# Mutations in a minibinder against the hepatitis E virus macro domain

The target is the macro domain of non-structural polyprotein pORF1 from hepatitis E virus genotype 1: ARHRRLLFTYPDGSKVFAGSLFESTCTWLVNASNVDHRPGGGLCHAFYQRYPASFDAASFVMRDGAAAYTLTPRPIIHAVAPDYRLEHNPKRLEAAYRETCSRLGTAAYPLLGTGIYQVPIGPSFDAWERNHRPGDELYLPELAARW

The starting design is a 63-residue minibinder: MSKKDEAQNVAFDAFAELAASGPFPTPEEQREVLERQLEGVKNPEVVRQARERFYAVQERKNR

Backbone model:
């Protein structure tokens, strides 16, 4: 992924891109994890490949089922996304975004829960919109669009 | 349509191409997955366009 594509900008300076959040200049990158914090497919696997020490440290910290903030080798937040294969849980979806907001600096987000955990795109986008802070970034998938 | 609505359609377009290309889904299974992904979308025009584009991808792959 060489270049993210800006889709639009909110009045508070937050931006929505198509492309990889790994291209973001935000302070924090947000990983879409869950209570099990296992390197499944998709984005969570990509975080493990790129930042295994952060991923492993998050496992140690995420024992209470809440988001884990790690700093090494770079700032990453491992969010606890709901698993809609198990239960539709809009409260957990809202909390997944809210728990990532206790930080200094901006954060780059995926749509939490929308991959393997089957949270629908619209509700996840709405929850990000309600919870994000000024200057944050949201990254929408684009790899499949090449088909 | 708002800019957010247009961005949602970018995500749905990516979804349509993936779903229609998978070795598992029959066309009916693909449509069922689409309908689950459309749950909670408030703007009916986003829903209409997502369906239209999805069905166009399915039709193209039958050629």
């Amino acid at each position: 992924a060489r270049h993210r594509r800006l889709l639009f900008t909110y009045p508070d300076g937050s931006k929505v891109f198509a492309g990889s959040l790994f291209e973001s200049t935000c302070t924090w990158l947000v990983n879409a994890s869950n209570v099990d914090h296992r390197p499944g497919g998709g984005l969570c696997h990509a975080f493990y490949q790129r930042y295994p020490a952060s991923f492993d440290a998050a496992s140690f910290v995420m024992r209470d089922g809440a988001a884990a903030y790690t700093l090494t080798p770079r700032p990453i937040i491992h969010a606890v996304a709901p698993d809609y294969r198990l239960e539709h849980n809009p409260k957990r979806l809202e909390a997944a975004y809210r728990e990532t907001c206790s930080r200094l600096g901006t954060a780059a987000y995926p749509l939490l829960g929308t991959g393997i955990y089957q949270v629908p795109i619209g509700p996840s986008f709405d929850a990000w919109e309600r919870n994000h802070r000024p200057g944050d970034e949201l990254y929408l998938p684009e790899l499949a669009a090449r088909w | 349509m708002s800019k957010k609505d247009e961005a949602q359609n970018v995500a749905f377009d990516a979804f349509a191409e993936l779903a229609a290309s998978g070795p598992f889904p029959t066309p009916e299974e693909q449509r069922e997955v689409l309908e689950r992904q459309l749950e909670g979308v408030k703007n009916p025009e986003v829903v209409r366009q997502a369906r239209e584009r999805f069905y166009a991808v399915q039709e193209r792959k039958n050629r």

The site combines hydrophobic target residues from strands (Leu7, Phe8), a helix (Ile121, Phe125) and a loop (Pro141), bordered by the acidic Asp126 and Glu129. Binder helix 1 lies across this surface, while helix 2 approaches target Ile121. All structures and binding changes described here are computational predictions, not experimental observations.

Each variant carries mutations in the binder and is compared with the parent sequence, the highest-ranking design up to that point.

## Helix 1 and the adjoining face of helix 2

Gln8→Glu and Leu18→Phe in helix 1, with Pro23→Ala in the following loop, are predicted to improve binding. Glu8 rests against target Phe125 as glutamine does, although it brings a like charge near target Asp126. Position 18 trades a glancing contact with target Trp147 for one with Leu143, and position 23 stays off the target. These contacts do not explain the gain, and no single mutation can be credited. All three enter the parent sequence.

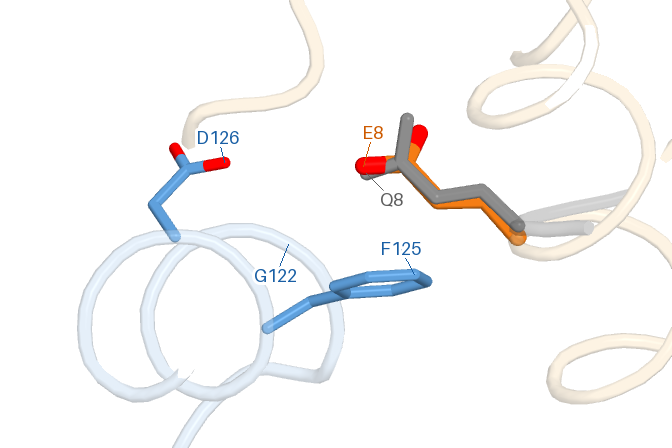
Gln8→Glu beside target Gly122, Phe125 and Asp126, with the old side chain in gray, the new one in orange and target residues in blue. In every panel, a dashed line is a polar contact in that particular model; some don't hold up in repeat predictions, and the text doesn't count them.

A variant combining Lys4→Phe, Val10→Tyr and Gln37→Asn ranks about level with the parent sequence and is not kept. The binder sits differently on the target. Phe4 lacks the lysine's salt bridges to target Asp126 and Glu129, and Tyr10 moves from target Leu7 to Thr114, Ile121 and Pro141. In helix 2, position 37 leaves the backbone of target Val119 and Ile121 to hydrogen-bond with Arg5 and Leu7. The new contacts may offset the lost ones.

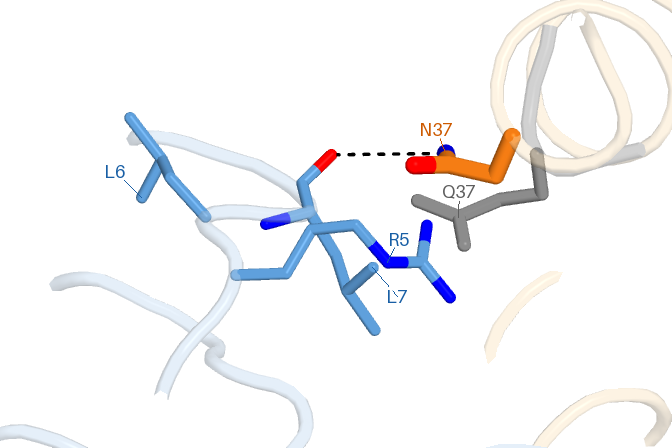
Gln37→Asn with target Arg5, Leu6 and Leu7, the old binder superimposed on the new pose.

Val33→Ala, in helix 2, is predicted to strengthen binding and is carried forward. Valine only grazes target Gln118, and alanine makes no persistent contact. Elsewhere, binder Ala14 now meets target Glu142, and binder Phe15 and Phe18 reach target Trp147, while binder Lys4 leaves target Phe8. The benefit may therefore be indirect, with the smaller side chain letting helix 1 settle differently.

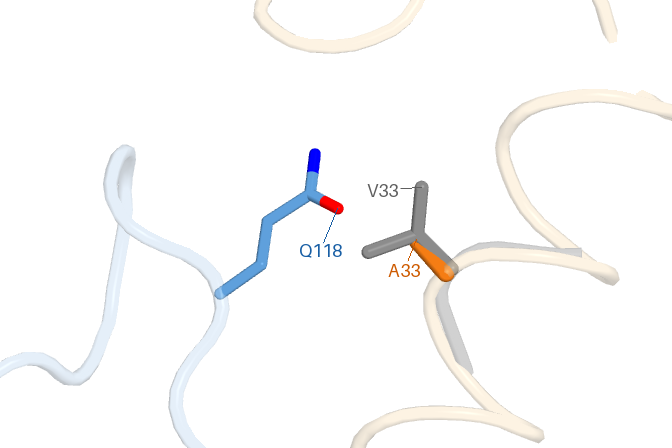
Val33→Ala beside target Gln118.

Val10→Ile probably ranks lower, so the parent sequence keeps valine. Both side chains lie against target Leu7. Binder Ala14 gains a backbone hydrogen bond to target Trp147, but binder Phe18 and Gln37 lose their respective contacts with target Gly115 and Pro120. The extra methyl group finds no new partner and may shift the helix.

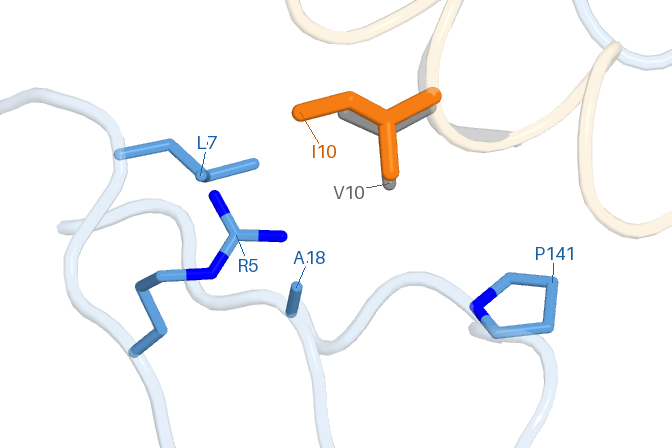
Val10→Ile among target Arg5, Leu7, Ala18 and Pro141.

## Helix 1 over target Phe8 and Phe125

Together, Ala7→Leu, Phe18→Ser and Gln37→Asn are predicted to impair binding severely and are discarded. In the parent sequence, Ala7 fits against target Phe8 and Phe125, Phe18 covers target Gly115, Ile116 and Trp147, and Gln37 hydrogen-bonds to the target backbone. The variant cannot be placed reliably on the target. Crowding at position 7 and loss of the aromatic ring at 18 are plausible causes, but the three effects cannot be separated.

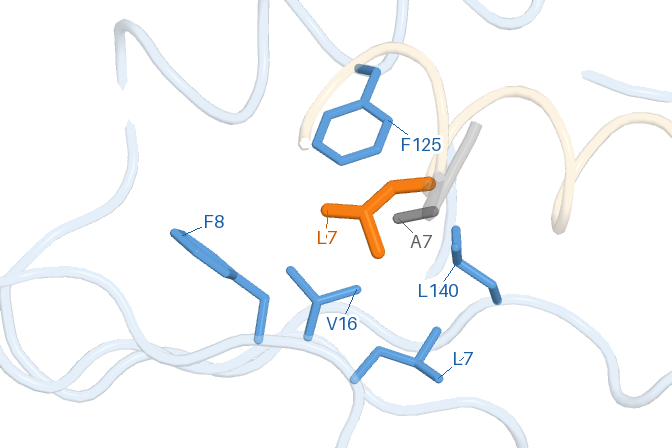
Binder Ala7→Leu with target Leu7, Phe8, Val16, Phe125 and Leu140.

The combination of Ala7→Ile, Ala11→Phe and Arg36→Tyr ranks far lower and is dropped. Each new side chain nevertheless touches more of the target. Ile7 adds target Leu140, Phe11 extends beyond target Ile121 to Thr114, Pro141 and Trp147, and Tyr36 hydrogen-bonds to target His88 instead of Gln118. Meanwhile, the salt bridge with target Glu129 passes from binder Lys4 to Lys3, and binder Glu8 leaves target Phe125. Bulk at the two alanine positions may push helix 1 out of its close fit.

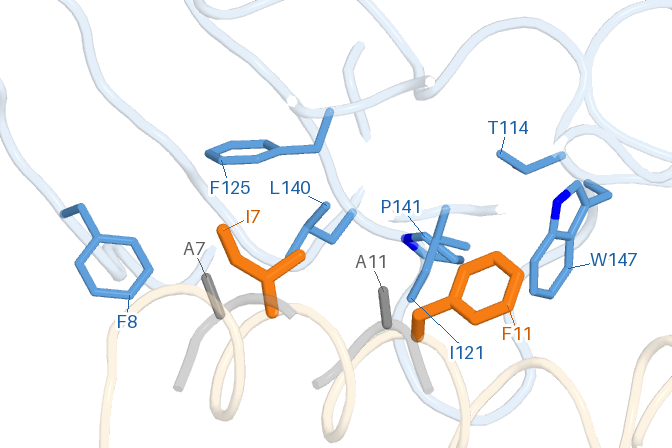
Ala11→Phe and Ala7→Ile among target Phe8, Thr114, Ile121, Phe125, Leu140, Pro141 and Trp147.

Lys3→Phe, near the start of helix 1, is predicted to weaken binding greatly, and lysine stays. The ring keeps the contact with target Phe8 and adds target Tyr10 and Val16. However, binder Ala7, Val10 and Phe15 separate from target Phe8, Leu7 and Trp147, respectively. Accommodating the ring appears to cost packing along the rest of the helix.

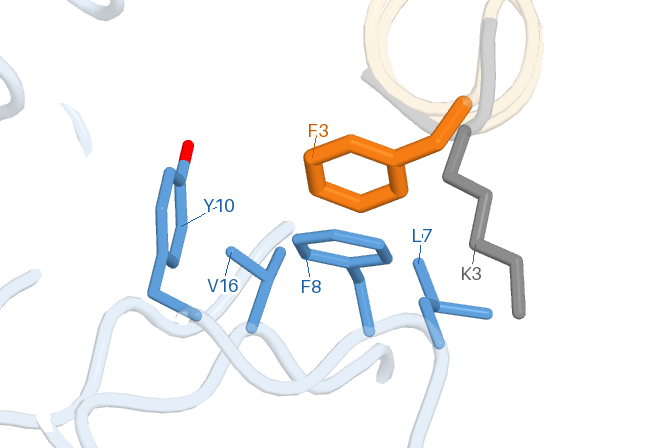
Lys3→Phe beside target Leu7, Phe8, Tyr10 and Val16.

## Helix 2 along the target backbone at Ile121

With Ala7→Tyr, Gln37→Tyr and the loop mutation Gly40→Tyr, the design ranks far lower and is not retained. Large rings replace an alanine that sits against target Phe8 and Phe125, a glutamine that hydrogen-bonds to target Val119 and Ile121, and a glycine with no lasting target contact. No dependable binding geometry emerges, so steric crowding is only a possible explanation.

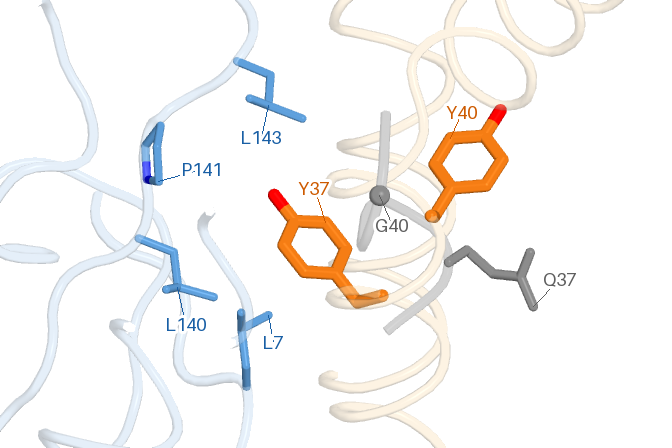
Gln37→Tyr and Gly40→Tyr with target Leu7, Leu140, Pro141 and Leu143, the old binder superimposed on the new pose.

On its own, Gln37→Leu is predicted to impair binding sharply and is set aside. Glutamine hydrogen-bonds to the backbone of target Val119 and Ile121 and lies against Pro120 and Ile121. Leucine has no side-chain amide and makes only a main-chain hydrogen bond with target Ile121. Binder Ala14, Phe15 and Phe18 also lose contacts, suggesting that leucine takes up room without fitting the surface.

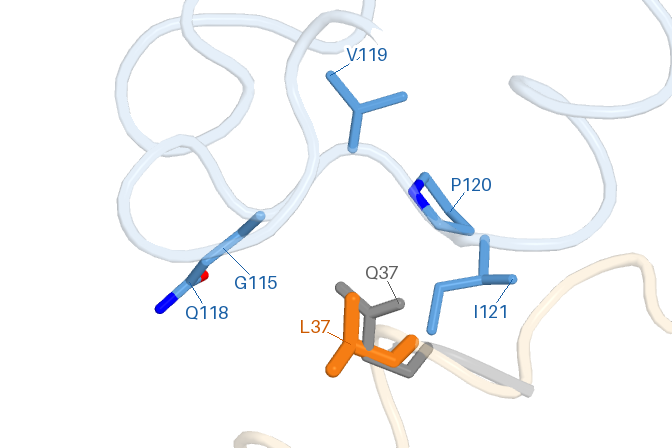
Gln37→Leu beside target Gly115, Gln118, Val119, Pro120 and Ile121.

Gln37→Ile leaves predicted binding essentially unchanged, and the parent sequence stands. Isoleucine makes the same main-chain hydrogen bond as leucine but also nestles against target Thr114, Gln118, Pro120 and Ile121. This packing may compensate for the missing amide and for contacts lost by binder Val10, Ala14 and Phe15. The contrast between the two isomers suggests that shape matters here more than hydrophobicity.

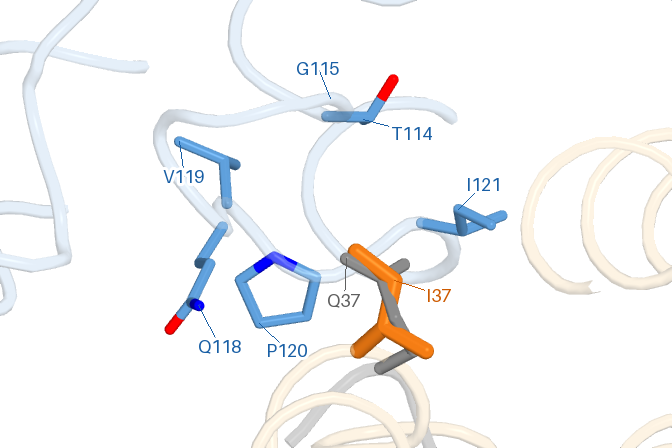
Gln37→Ile beside target Thr114, Gly115 and Gln118 through Ile121.

Pairing Val10→Ile with Gln37→Ala is predicted to improve binding, and this variant becomes the parent sequence. Ile10 stays on target Leu7, while Ala37 makes the main-chain hydrogen bond with target Ile121, which needs no long side chain. Binder Phe15 gains contact with target Ile121, although binder Ala7 and Ala14 lose target Phe8 and Glu142. Because Val10→Ile alone probably ranks lower, the gain likely comes from Ala37 or from the pairing, perhaps through a closer approach to the target.

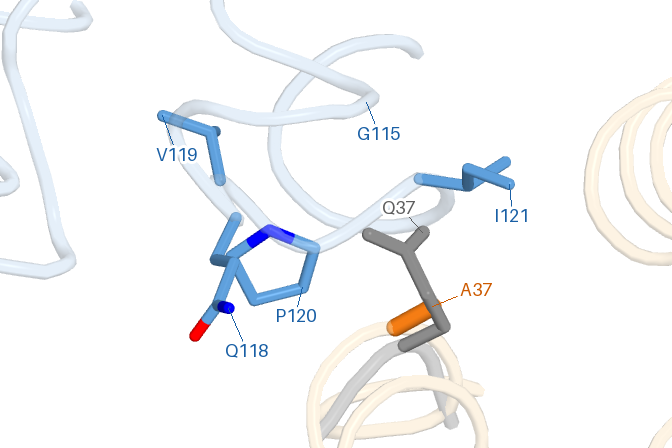
Gln37→Ala beside target Gly115 and Gln118 through Ile121.

## Helix 1 against the target helix

Phe12→Glu ranks far lower and is not carried forward. Glutamate still contacts target Ile121, but it places a charge beside a hydrophobic side chain that an aromatic ring suits better. Binder Glu8 also loses its contact with target Phe125. A new salt bridge between binder Asp13 and target Arg146 apparently does not make up the difference.

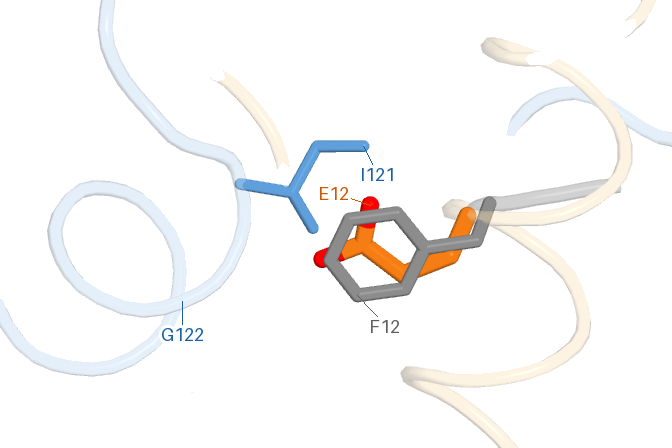
Phe12→Glu beside target Ile121 and Gly122.

Lys4→Asp is predicted to weaken binding drastically, so lysine is retained. Lys4 lies against target Phe125 and Glu129 and forms salt bridges with Asp126 and Glu129. With aspartate, the binder has no well-defined position on the target. A short, negative side chain would both remove those bridges and repel the acidic pair, which probably explains the result.

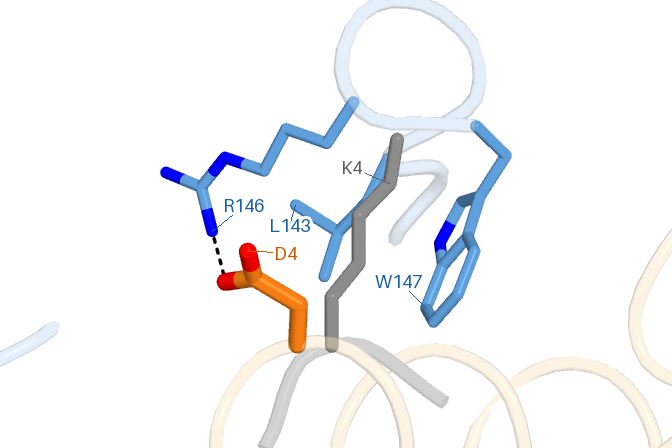
Lys4→Asp with target Leu143, Arg146 and Trp147, the old binder superimposed on the new pose.

## The target loops at Gln118 and Pro141

The Ala37→Phe variant ranks far below the parent sequence and is discarded. The main-chain hydrogen bond with target Ile121 persists, and the ring reaches target Gln118, but binder Arg36 loses its packing against that same residue. Phenylalanine may be too large for this position and displace its neighbor, despite some added contacts along helix 1.

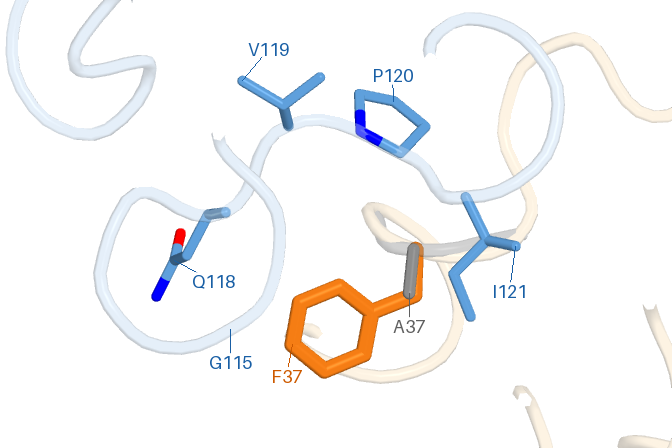
Ala37→Phe beside target Gly115 and Gln118 through Ile121.

Ala14→Trp, Arg36→Met and Ala37→Ile are jointly predicted to impair binding, and none is kept. Trp14 touches target Pro141 just as alanine does. Met36 contacts target Tyr84 and Gln118 but lacks the arginine's hydrogen bond to Gln118, while Ile37 adds packing against target Thr114, Gln118 and Ile121. Binder Phe15 and Phe18 lose target Ile121 and Ile116, respectively. Either the lost hydrogen bond or the reduced aromatic packing could be responsible.

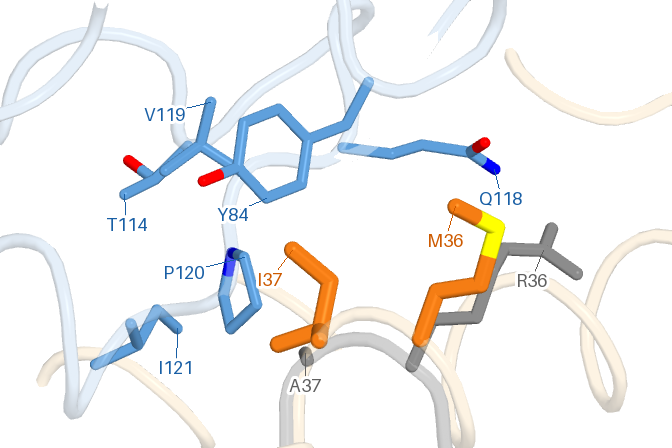
Ala37→Ile and Arg36→Met among target Tyr84, Thr114 and Gln118 through Ile121.

## The edges of the interface

Combining Lys4→Tyr with Ala14→Leu gives a variant that ranks far lower and is dropped. Tyrosine cannot reproduce the lysine's salt bridges to target Asp126 and Glu129, and leucine adds bulk where alanine meets target Pro141. The modelled placement is too uncertain to assign new contacts. Loss of the positive charge may contribute, but its effect is not isolated.

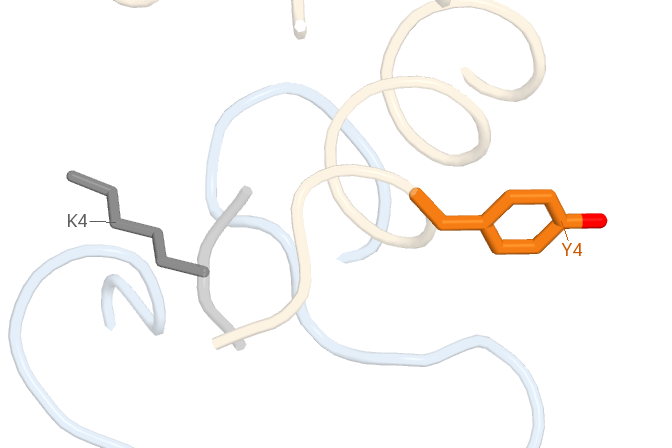
Lys4→Tyr, the old binder superimposed on the new pose, with no target residue near enough to be drawn.

Val41→Ile, in the loop after helix 2, is predicted to strengthen binding and joins the parent sequence. Both side chains only brush target Gly122, so the contacts do not account for the gain. The extra methyl group might improve packing within the binder itself.

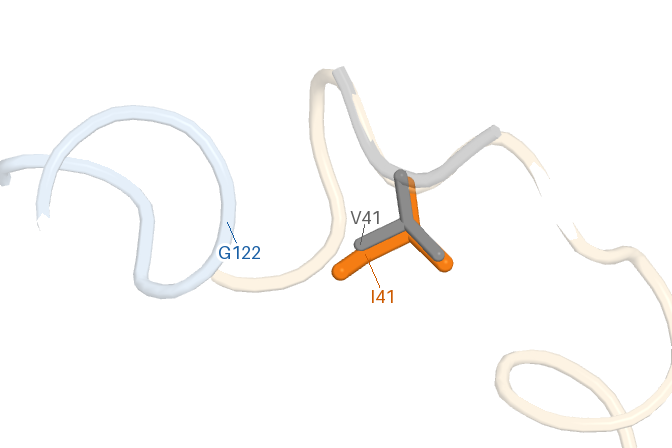
Val41→Ile beside target Gly122.

Lys4→His ranks lower and is not adopted. Histidine remains against target Phe125 and hydrogen-bonds to Glu129, but both salt bridges disappear. Binder Ile10 and Asp13 gain contacts with target Arg146, while binder Glu17 leaves target Leu143. Being shorter and mostly neutral, histidine seems to replace only part of what lysine provides.

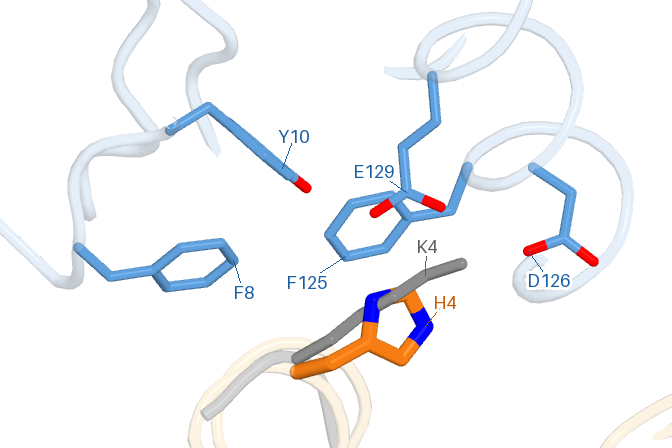
Lys4→His among target Phe8, Tyr10, Phe125, Asp126 and Glu129.

## The complete interface

The best design overall is the variant that introduces Val41→Ile: MSKKDEAENIAFDAFAEFAASGAFPTPEEQREALERALEGIKNPEVVRQARERFYAVQERKNR

It carries Gln8→Glu, Val10→Ile, Leu18→Phe, Pro23→Ala, Val33→Ala, Gln37→Ala and Val41→Ile. It ranks far higher than the starting design, and its interface is modelled with confidence.

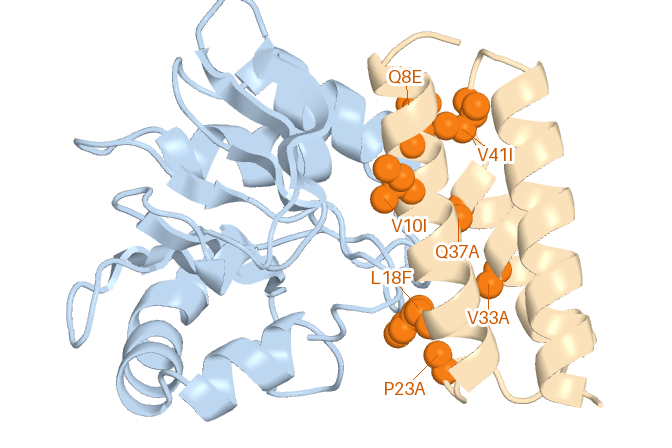
The final complex, with the target in pale blue, the binder in pale orange and side chains that differ from the start as orange spheres.

The predictions favor a binder whose helix 1 lies close against the hydrophobic surface, with Lys4 paired to target Asp126 and Glu129. Small binder residues line this face: Ala7 on target Phe125, Ala11 on target Ile121 and Leu140, and Ala14 on target Pro141. Larger hydrophobic binder residues flank them, with Ile10 on target Leu7, and Phe12, Phe15 and Phe18 covering target Ile121, Gly115 and Ile116.

On helix 2, the predictions favor alanine at position 33 and, alongside Ile10, at position 37, where the main chain hydrogen-bonds to target Ile121. Binder Arg36 keeps a hydrogen bond to target Gln118, and isoleucine is preferred to valine at loop position 41.

The predictions disfavor an acidic residue at binder position 4 or 12, histidine at 4, phenylalanine at 3, and leucine or phenylalanine at 37. Every variant that enlarges position 7, 11 or 14 also ranks lower, although each carries other mutations. Overall, they favor a close fit and complementary charge at position 4 over bulky side chains that gain local contacts while disturbing their neighbors.